# A nanobody against the RelE toxin of Oceanicoccus sagamiensis

The nanobody covered a patch of the addiction module toxin RelE made of the N-terminal strand, a neighbouring strand, adjoining loops and parts of the helices near each end of the chain. This surface mixed hydrophobic side chains with charged residues and exposed backbone.

Target sequence: MKKFAFVNDAAEREYKGLPVDIQDEFGKDLRRIQYGQNPELVIRHLNSLGAGVVELKINGSPAFRCVYVVKYLDTVVVLHSFTKTTNGVDRQAMKVAEQRLKELKAAL

Starting nanobody: QVQLVETGGGLVQPGGSLRLSCTASGFTFSSDMMTWYRQAPGKQRELVAVIFPSLGTTNYTDSVRGRFTISRDNTKNMVYLQMNSLKPEDTAVYYCNVQKNTSWGQGTQVTVSS

Backbone model:
């Protein structure tokens, strides 16, 4: 079974700032991933940010996202969680996740 | 500017124990991932242990797993490395670092010798 972490305190605050039912839905899938199971939510592979980077999606008005990486340290690492503010690609959110991934990798 | 100071190294017999300490100024350990590294002469610096913020999830390189324990005390802004069952192959200069810091401290020498 994989371990679980937030990459930094900001990633944790973002996640805990989501509505509680959204935290619970993402949490169920993050736990499945820890046990080596597939998530049940809609996902998007973010291979351009890095190998093993995946976005969990909860659609709606508003829509929510949780970006994690599973490649390092036998740990599911949450990089960035956010409420969608635009249609289409959220470029700022991708920059945040990418920077945090770089910081994680630099520490290895 | 972050400054890192490692202490607690020394000369110890095989099977012995040491506790290393890492202090930082200009940075709060609780908000970021913290890592211990080591470097033996003529070798590259290698990861030893990592502790993640908040939940305190830890991980270790295989050669030290079960013998070394990383921990932190957020009230003192300190990170520790408890080293038990020390072996000659653990001989190295030990460094701590954080994700955002590009400068290294002087490190602390650990020598495990009969």
């Amino acid at each position: 079974m994989k371990k679980f972490a937030f990459v930094n305190d900001a990633a944790e605050r973002e996640y805990k700032g989501l509505p509680v039912d959204i935290q619970d839905e993402f949490g169920k899938d993050l736990r499945r991933i820890q046990y080596g199971q597939n998530p049940e939510l809609v996902i998007r592979h973010l291979n351009s940010l890095g190998a093993g980077v995946v976005e969990l999606k909860i659609n709606g008005s508003p829509a929510f996202r949780c970006v994690y990486v599973v490649k390092y340290l036998d740990t599911v690492v949450v990089l960035h969680s956010f409420t969608k503010t635009t249609n289409g690609v959220d470029r700022q959110a991708m920059k945040v996740a990418e920077q945090r991934l770089k910081e994680l990798k630099a520490a290895l | 500017q972050v400054q890192l100071v490692e202490t607690g190294g020394g000369l110890v017999q095989p099977g012995g124990s040491l506790r290393l300490s890492c202090t930082a100024s200009g940075f709060t350990f609780s908000s970021d991932m913290m890592t211990w590294y080591r470097q033996a002469p003529g070798k590259q610096r290698e990861l030893v242990a990592v502790i993640f913020p908040s939940l305190g999830t830890t991980n270790y390189t295989d050669s030290v797993r079960g013998r070394f324990t990383i921990s932190r005390d957020n009230t003192k802004n300190m990170v520790y490395l408890q080293m038990n069952s020390l072996k000659p192959e653990d001989t190295a200069v030990y460094y701590c670092n954080v994700q955002k810091n590009t400068s290294w401290g002087q490190g602390t020498q650990v020598t495990v010798s009969s």

Numbering is sequential along each chain rather than by an antibody scheme. At the start, the binder's CDR2 lay across the target's strands, CDR1 reached Asp9, Leu104 and Ala107, and CDR3 met Glu103. All structures and outcomes here were computed, and none was confirmed by experiment. Each design made one edit to the parent, the best nanobody up to that point.

## CDR2 beside the target's N-terminal strand and helix

S54N replaced a serine that hydrogen-bonded to the target's Glu12. The design was predicted to bind far worse. Asn54 bonded to both Asp9 and Glu12, and the binder's Thr35 gained a hydrogen bond to the target's Ala107 backbone, so the contacts did not explain the loss.

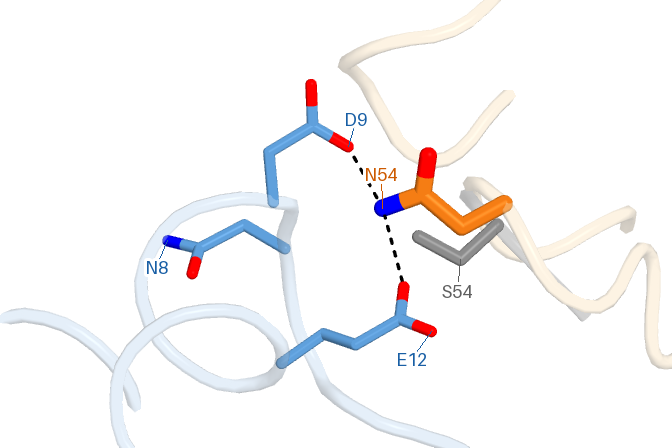
S54N, with the old side chain in gray, the new one in orange and target residues Asn8, Asp9 and Glu12 in blue. Only one of the repeated predictions is pictured each time, with dashes for its possible hydrogen bonds; the text counts only contacts that most of the models share.

L55K put a lysine where leucine had rested against the target's Phe4 and Phe6. It came out far behind in the prediction. Lys55 found no lasting partner, although the binder's Tyr37 gained a hydrogen bond to the target's Leu108 backbone. A charged side chain was probably a poor cover for these aromatic residues.

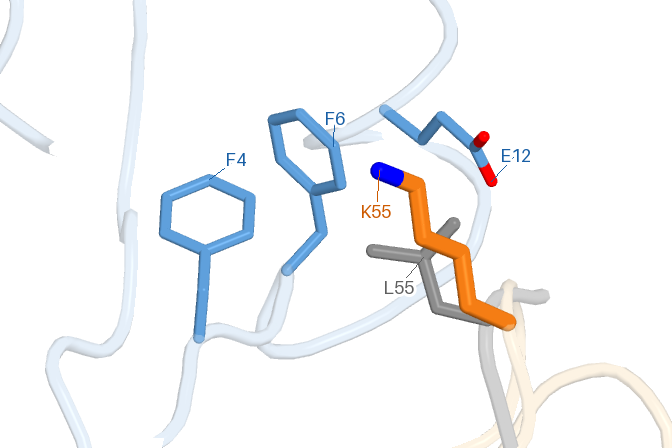
L55K beside target residues Phe4, Phe6 and Glu12.

L55F offered the same target phenylalanines an aromatic ring in place of leucine. The edit was predicted to be tolerated, without gain, and the parent stayed. Phe55 kept those contacts, suggesting that hydrophobic character mattered more than exact shape. Nearby, the binder's Ser54 moved its hydrogen bond from Glu12 to the Phe6 backbone.

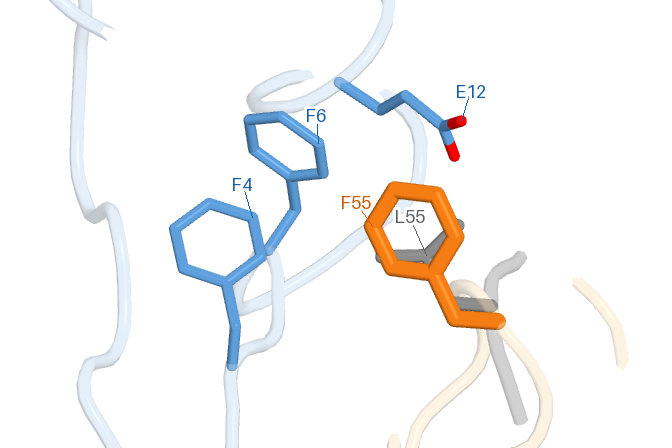
L55F beside target residues Phe4, Phe6 and Glu12.

## CDR1 against the C-terminal helix

T35L changed a threonine that only grazed the target's Ala107. This design was predicted to bind better and became the parent. Leu35 settled against Ala107, while the binder's Met33 left that alanine and its Pro53 left the target's Val7. The longer, nonpolar side chain probably fitted the alanine's methyl group more closely.

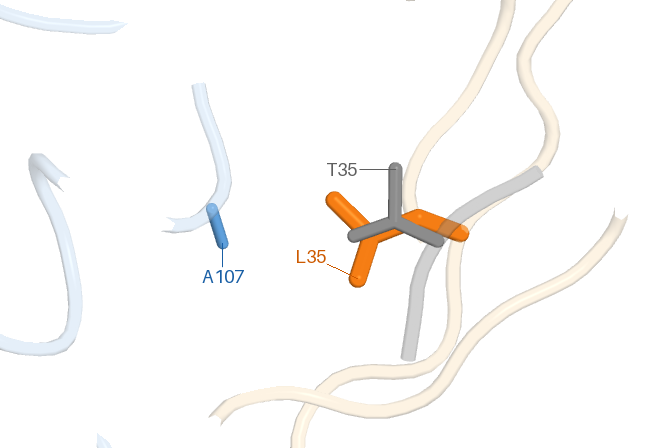
T35L facing target residue Ala107.

## CDR2 across the strands and the Leu73 loop

N59H replaced an asparagine that touched the target's Leu73 and hydrogen-bonded to its backbone and to Thr75. The edit was predicted to be advantageous and was carried forward with T35L. His59 kept the Leu73 interactions but not the Thr75 bond, and the binder's Arg65 no longer sat near the target's Lys3. Reduced repulsion may have contributed.

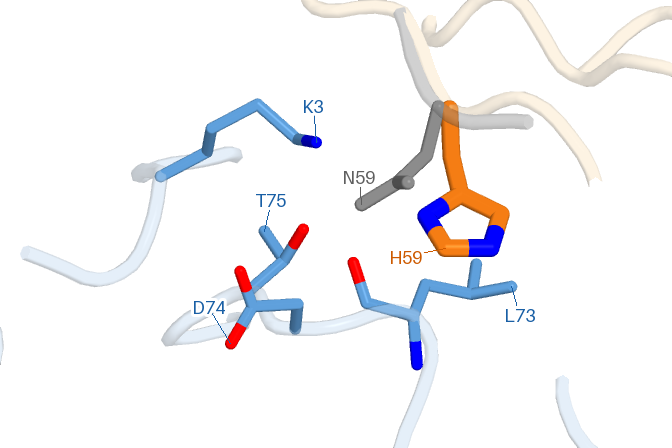
N59H among target residues Lys3, Leu73, Asp74 and Thr75.

F52L removed a ring that lay on the target's Ala5, Val7, Leu73 and Val77. The design fell far behind its parent in the prediction. Leu52 reached only Ala5, so leucine appeared too small to span this hydrophobic patch.

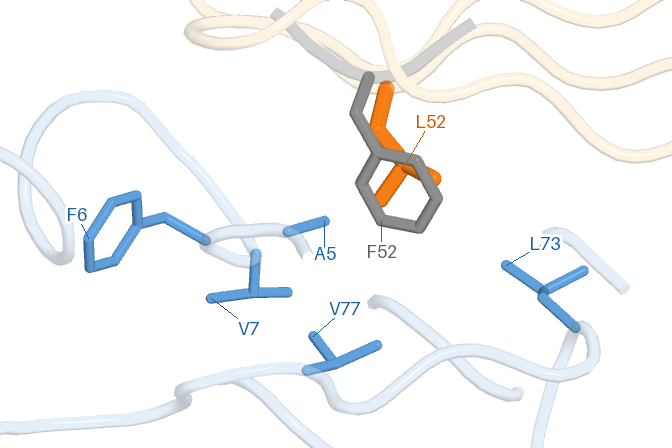
F52L over target residues Ala5, Val7, Leu73 and Val77.

T57V exchanged a hydroxyl for a methyl on a residue that touched the target's Lys3 and Ala5 and hydrogen-bonded to the Phe4 backbone. Predicted binding was worse. Val57 kept the packing but lost the bond, and the binder's Phe52 and Gln99 also shed interactions. Since the shapes are so similar, the missing hydroxyl was the likely cause.

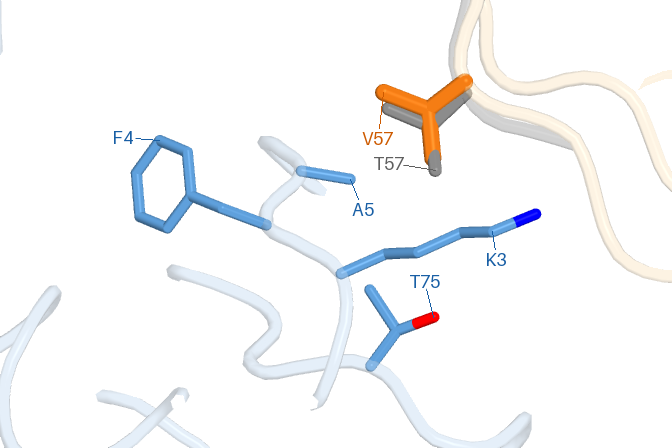
T57V near target residues Lys3, Phe4 and Ala5.

H59G stripped away the histidine side chain that engaged the target's Leu73. The design came out about level in the prediction, and His59 was retained. Gly59 made no stable contact, but the binder's Leu47, Phe52 and Thr57 picked up the target's Leu108, Leu104 and Phe4, respectively. That extra packing may have compensated.

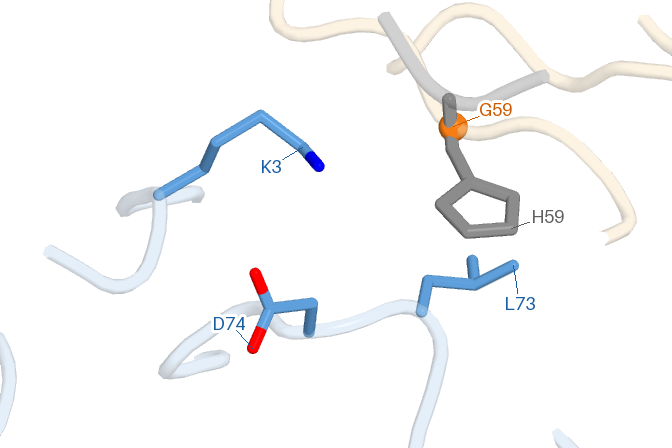
H59G near target residues Lys3, Leu73 and Asp74.

F52P substituted proline for the phenylalanine covering the target's Ala5, Val7, Leu73 and Val77. It was predicted to be severely damaging. The nanobody could not be placed reliably, leaving no new contacts to interpret. Proline lacks the ring's reach and may also have distorted CDR2.

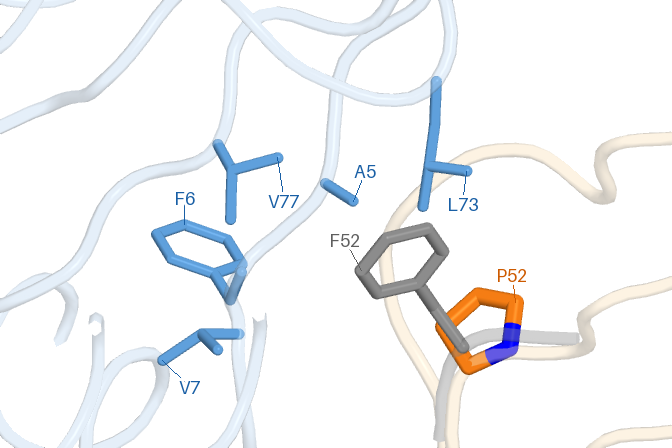
F52P laid onto the parent's pose, with target residues Ala5, Val7, Leu73 and Val77.

F52I set a branched aliphatic residue in place of the ring on that same patch. The design was predicted to bind far worse, and its position on the target was uncertain. Together with the leucine and proline results, this suggested that hydrophobicity could not stand in for a broad, flat ring.

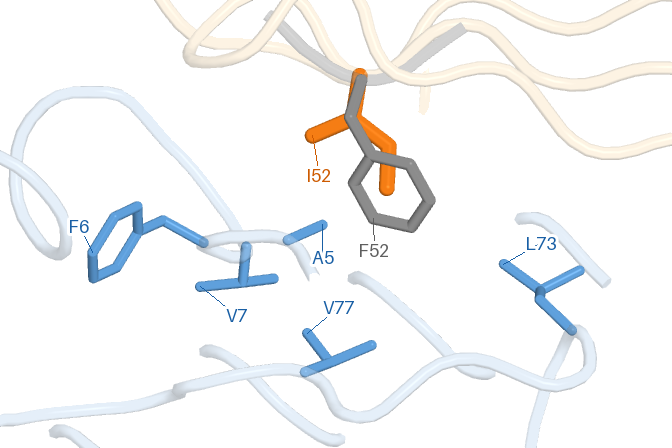
F52I with target residues Ala5, Val7, Leu73 and Val77.

H59K introduced a positive charge where histidine met the target's Leu73 and its backbone. It came out far behind in the prediction. Lys59 preserved those interactions and formed a salt bridge with the target's Asp74, but also pressed against its Lys3. Crowding like charges may have cost more than the salt bridge returned.

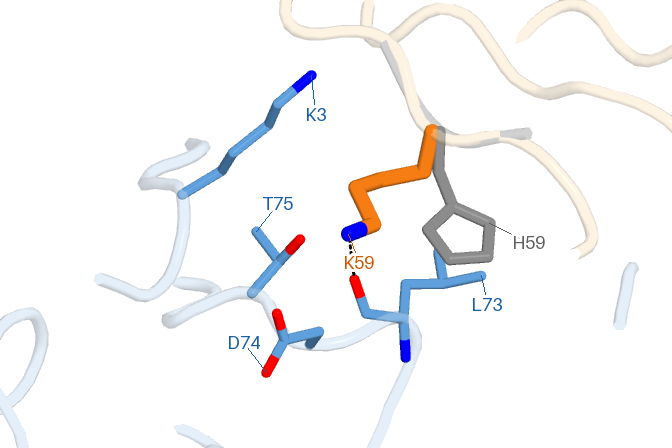
H59K among target residues Lys3, Leu73, Asp74 and Thr75.

T57Y enlarged the threonine that lay against the target's Lys3 and Ala5 and bonded to the Phe4 backbone. The edit was predicted to be highly damaging, and no dependable arrangement of the complex emerged. Tyrosine was probably too bulky, with its hydroxyl too far out to replace threonine's.

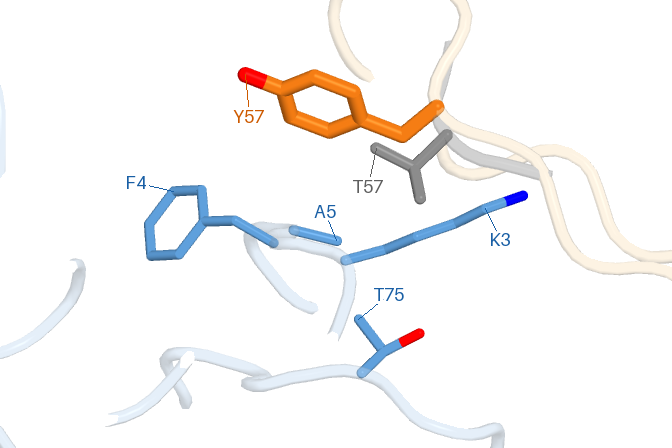
T57Y with target residues Lys3, Phe4 and Ala5.

## CDR3 along the C-terminal helix

K100P replaced a lysine that leaned on the target's Glu103. The design was predicted to bind worse. Pro100 still touched Glu103, and the binder's Phe52 and Gln99 added packing on the helix, so the contacts gave no clear reason. Losing a positive charge near the glutamate, or constraining the loop, may have mattered.

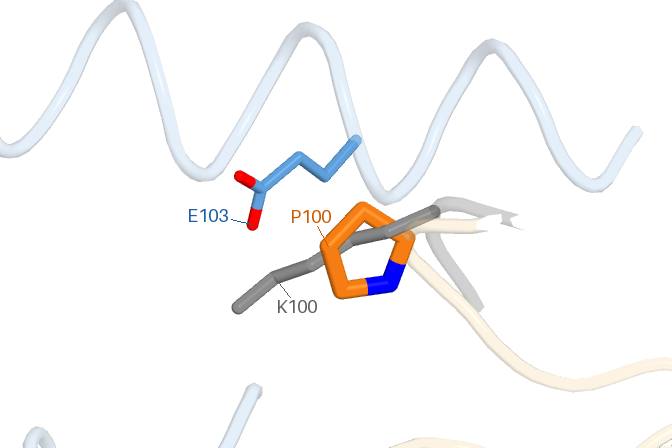
K100P beside target residue Glu103.

Q99Y changed a glutamine that touched the target's Glu103 and hydrogen-bonded to its backbone. It came out behind in the prediction. Tyr99 stayed against Glu103 but lost the bond, and its ring apparently found nothing new in exchange.

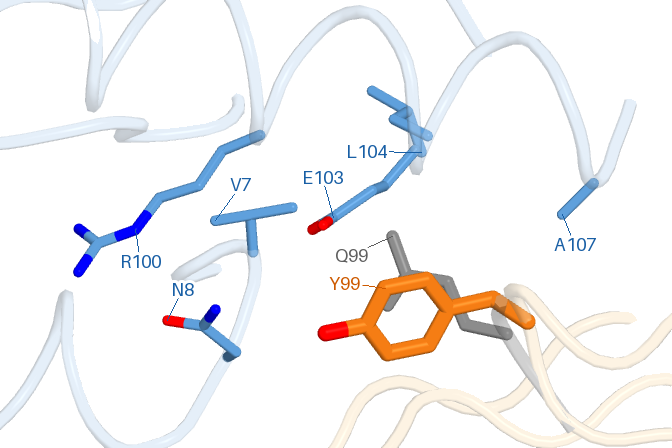
Q99Y near target residues Val7, Glu103, Leu104 and Ala107.

Q99M swapped that same glutamine, with its bond to the target's Glu103, for methionine. This design came out ahead in the prediction and became the parent. Met99 also gave up the bond, but touched the target's Val7 and Leu104 as well as Glu103. A flexible nonpolar chain could evidently reach hydrophobic surface that tyrosine had missed, which probably outweighed the loss.

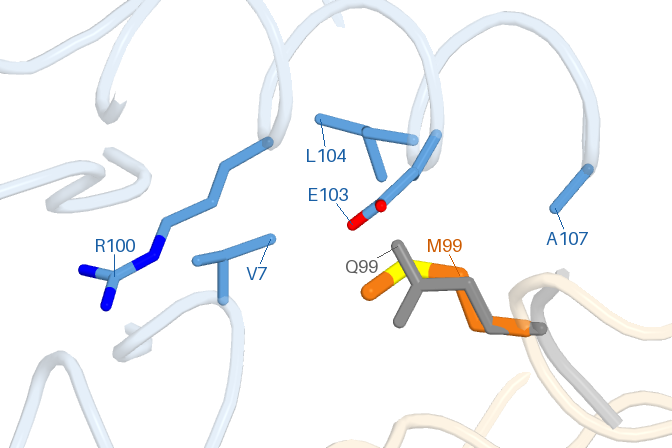
Q99M near target residues Val7, Glu103, Leu104 and Ala107.

## CDR1 and CDR2 near the target's Asn8 and Lys3

D32Y replaced an aspartate in marginal contact with the target's Asn8. The edit was predicted to be damaging. Tyr32 had no consistent contact with the target, though the binder's Lys100 gained a salt bridge to Glu103. These changes left the decline unexplained.

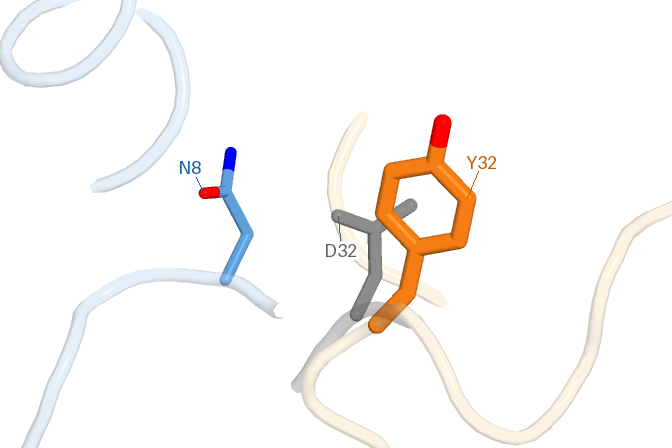
D32Y beside target residue Asn8.

P53L altered a proline that rested on the target's Asn8. It was predicted to be tolerated but no better, so proline stayed. Leu53 lost that contact, while the binder's Phe52 gained the target's Leu104. The Asn8 contact seemed either minor or easily offset.

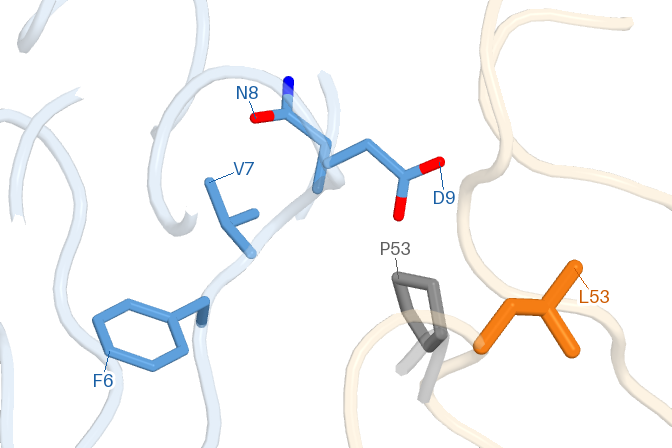
P53L beside target residues Phe6, Val7, Asn8 and Asp9.

T58N changed a threonine that just brushed the target's Lys3. The design was predicted to bind worse. Asn58 hydrogen-bonded to Lys3 through both backbone and side chain, so its contacts did not account for the result.

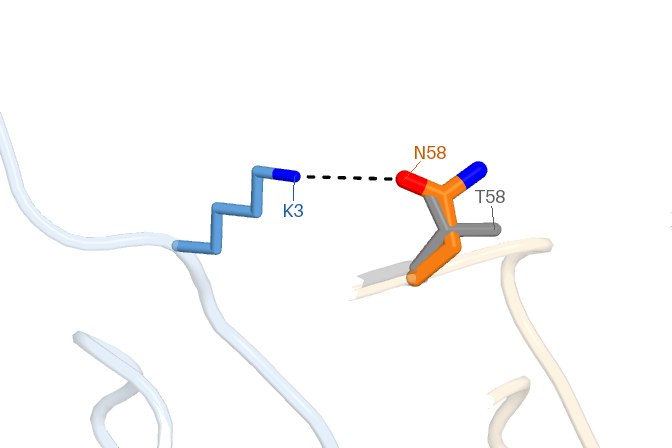
T58N beside target residue Lys3.

## The whole interface

The best design overall carried T35L, N59H and Q99M. It was predicted to bind far better than the starting nanobody, and its interface was modelled with confidence.

Final nanobody: QVQLVETGGGLVQPGGSLRLSCTASGFTFSSDMMLWYRQAPGKQRELVAVIFPSLGTTHYTDSVRGRFTISRDNTKNMVYLQMNSLKPEDTAVYYCNVMKNTSWGQGTQVTVSS

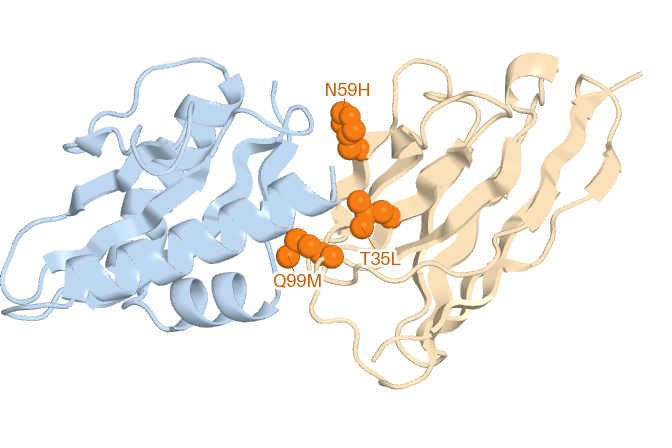
The final complex, with the target in pale blue, the binder in pale orange and the side chains from T35L, N59H and Q99M as orange spheres.

The predictions favored an interface built around CDR2. They called for phenylalanine at binder position 52 over the target's Ala5, Val7, Leu73 and Val77, and leucine or phenylalanine at 55 against Phe4 and Phe6. Small hydroxyl-bearing residues were preferred at 54, 57 and 58, with Thr57 bonding to the target's strand backbone. At 59, histidine did well beside the target's Leu73, although glycine matched it. Along the target's C-terminal helix, the predictions favored nonpolar side chains with reach: the binder's Leu35 against Ala107, and its Met99 against Val7 and Leu104.

They disfavored giving up the ring at 52, lysine at 55 or 59, tyrosine at 32, 57 or 99, and proline at 100. New hydrogen bonds or salt bridges were not enough to improve predicted binding, and closer coverage of the target's hydrophobic surface was the better guide.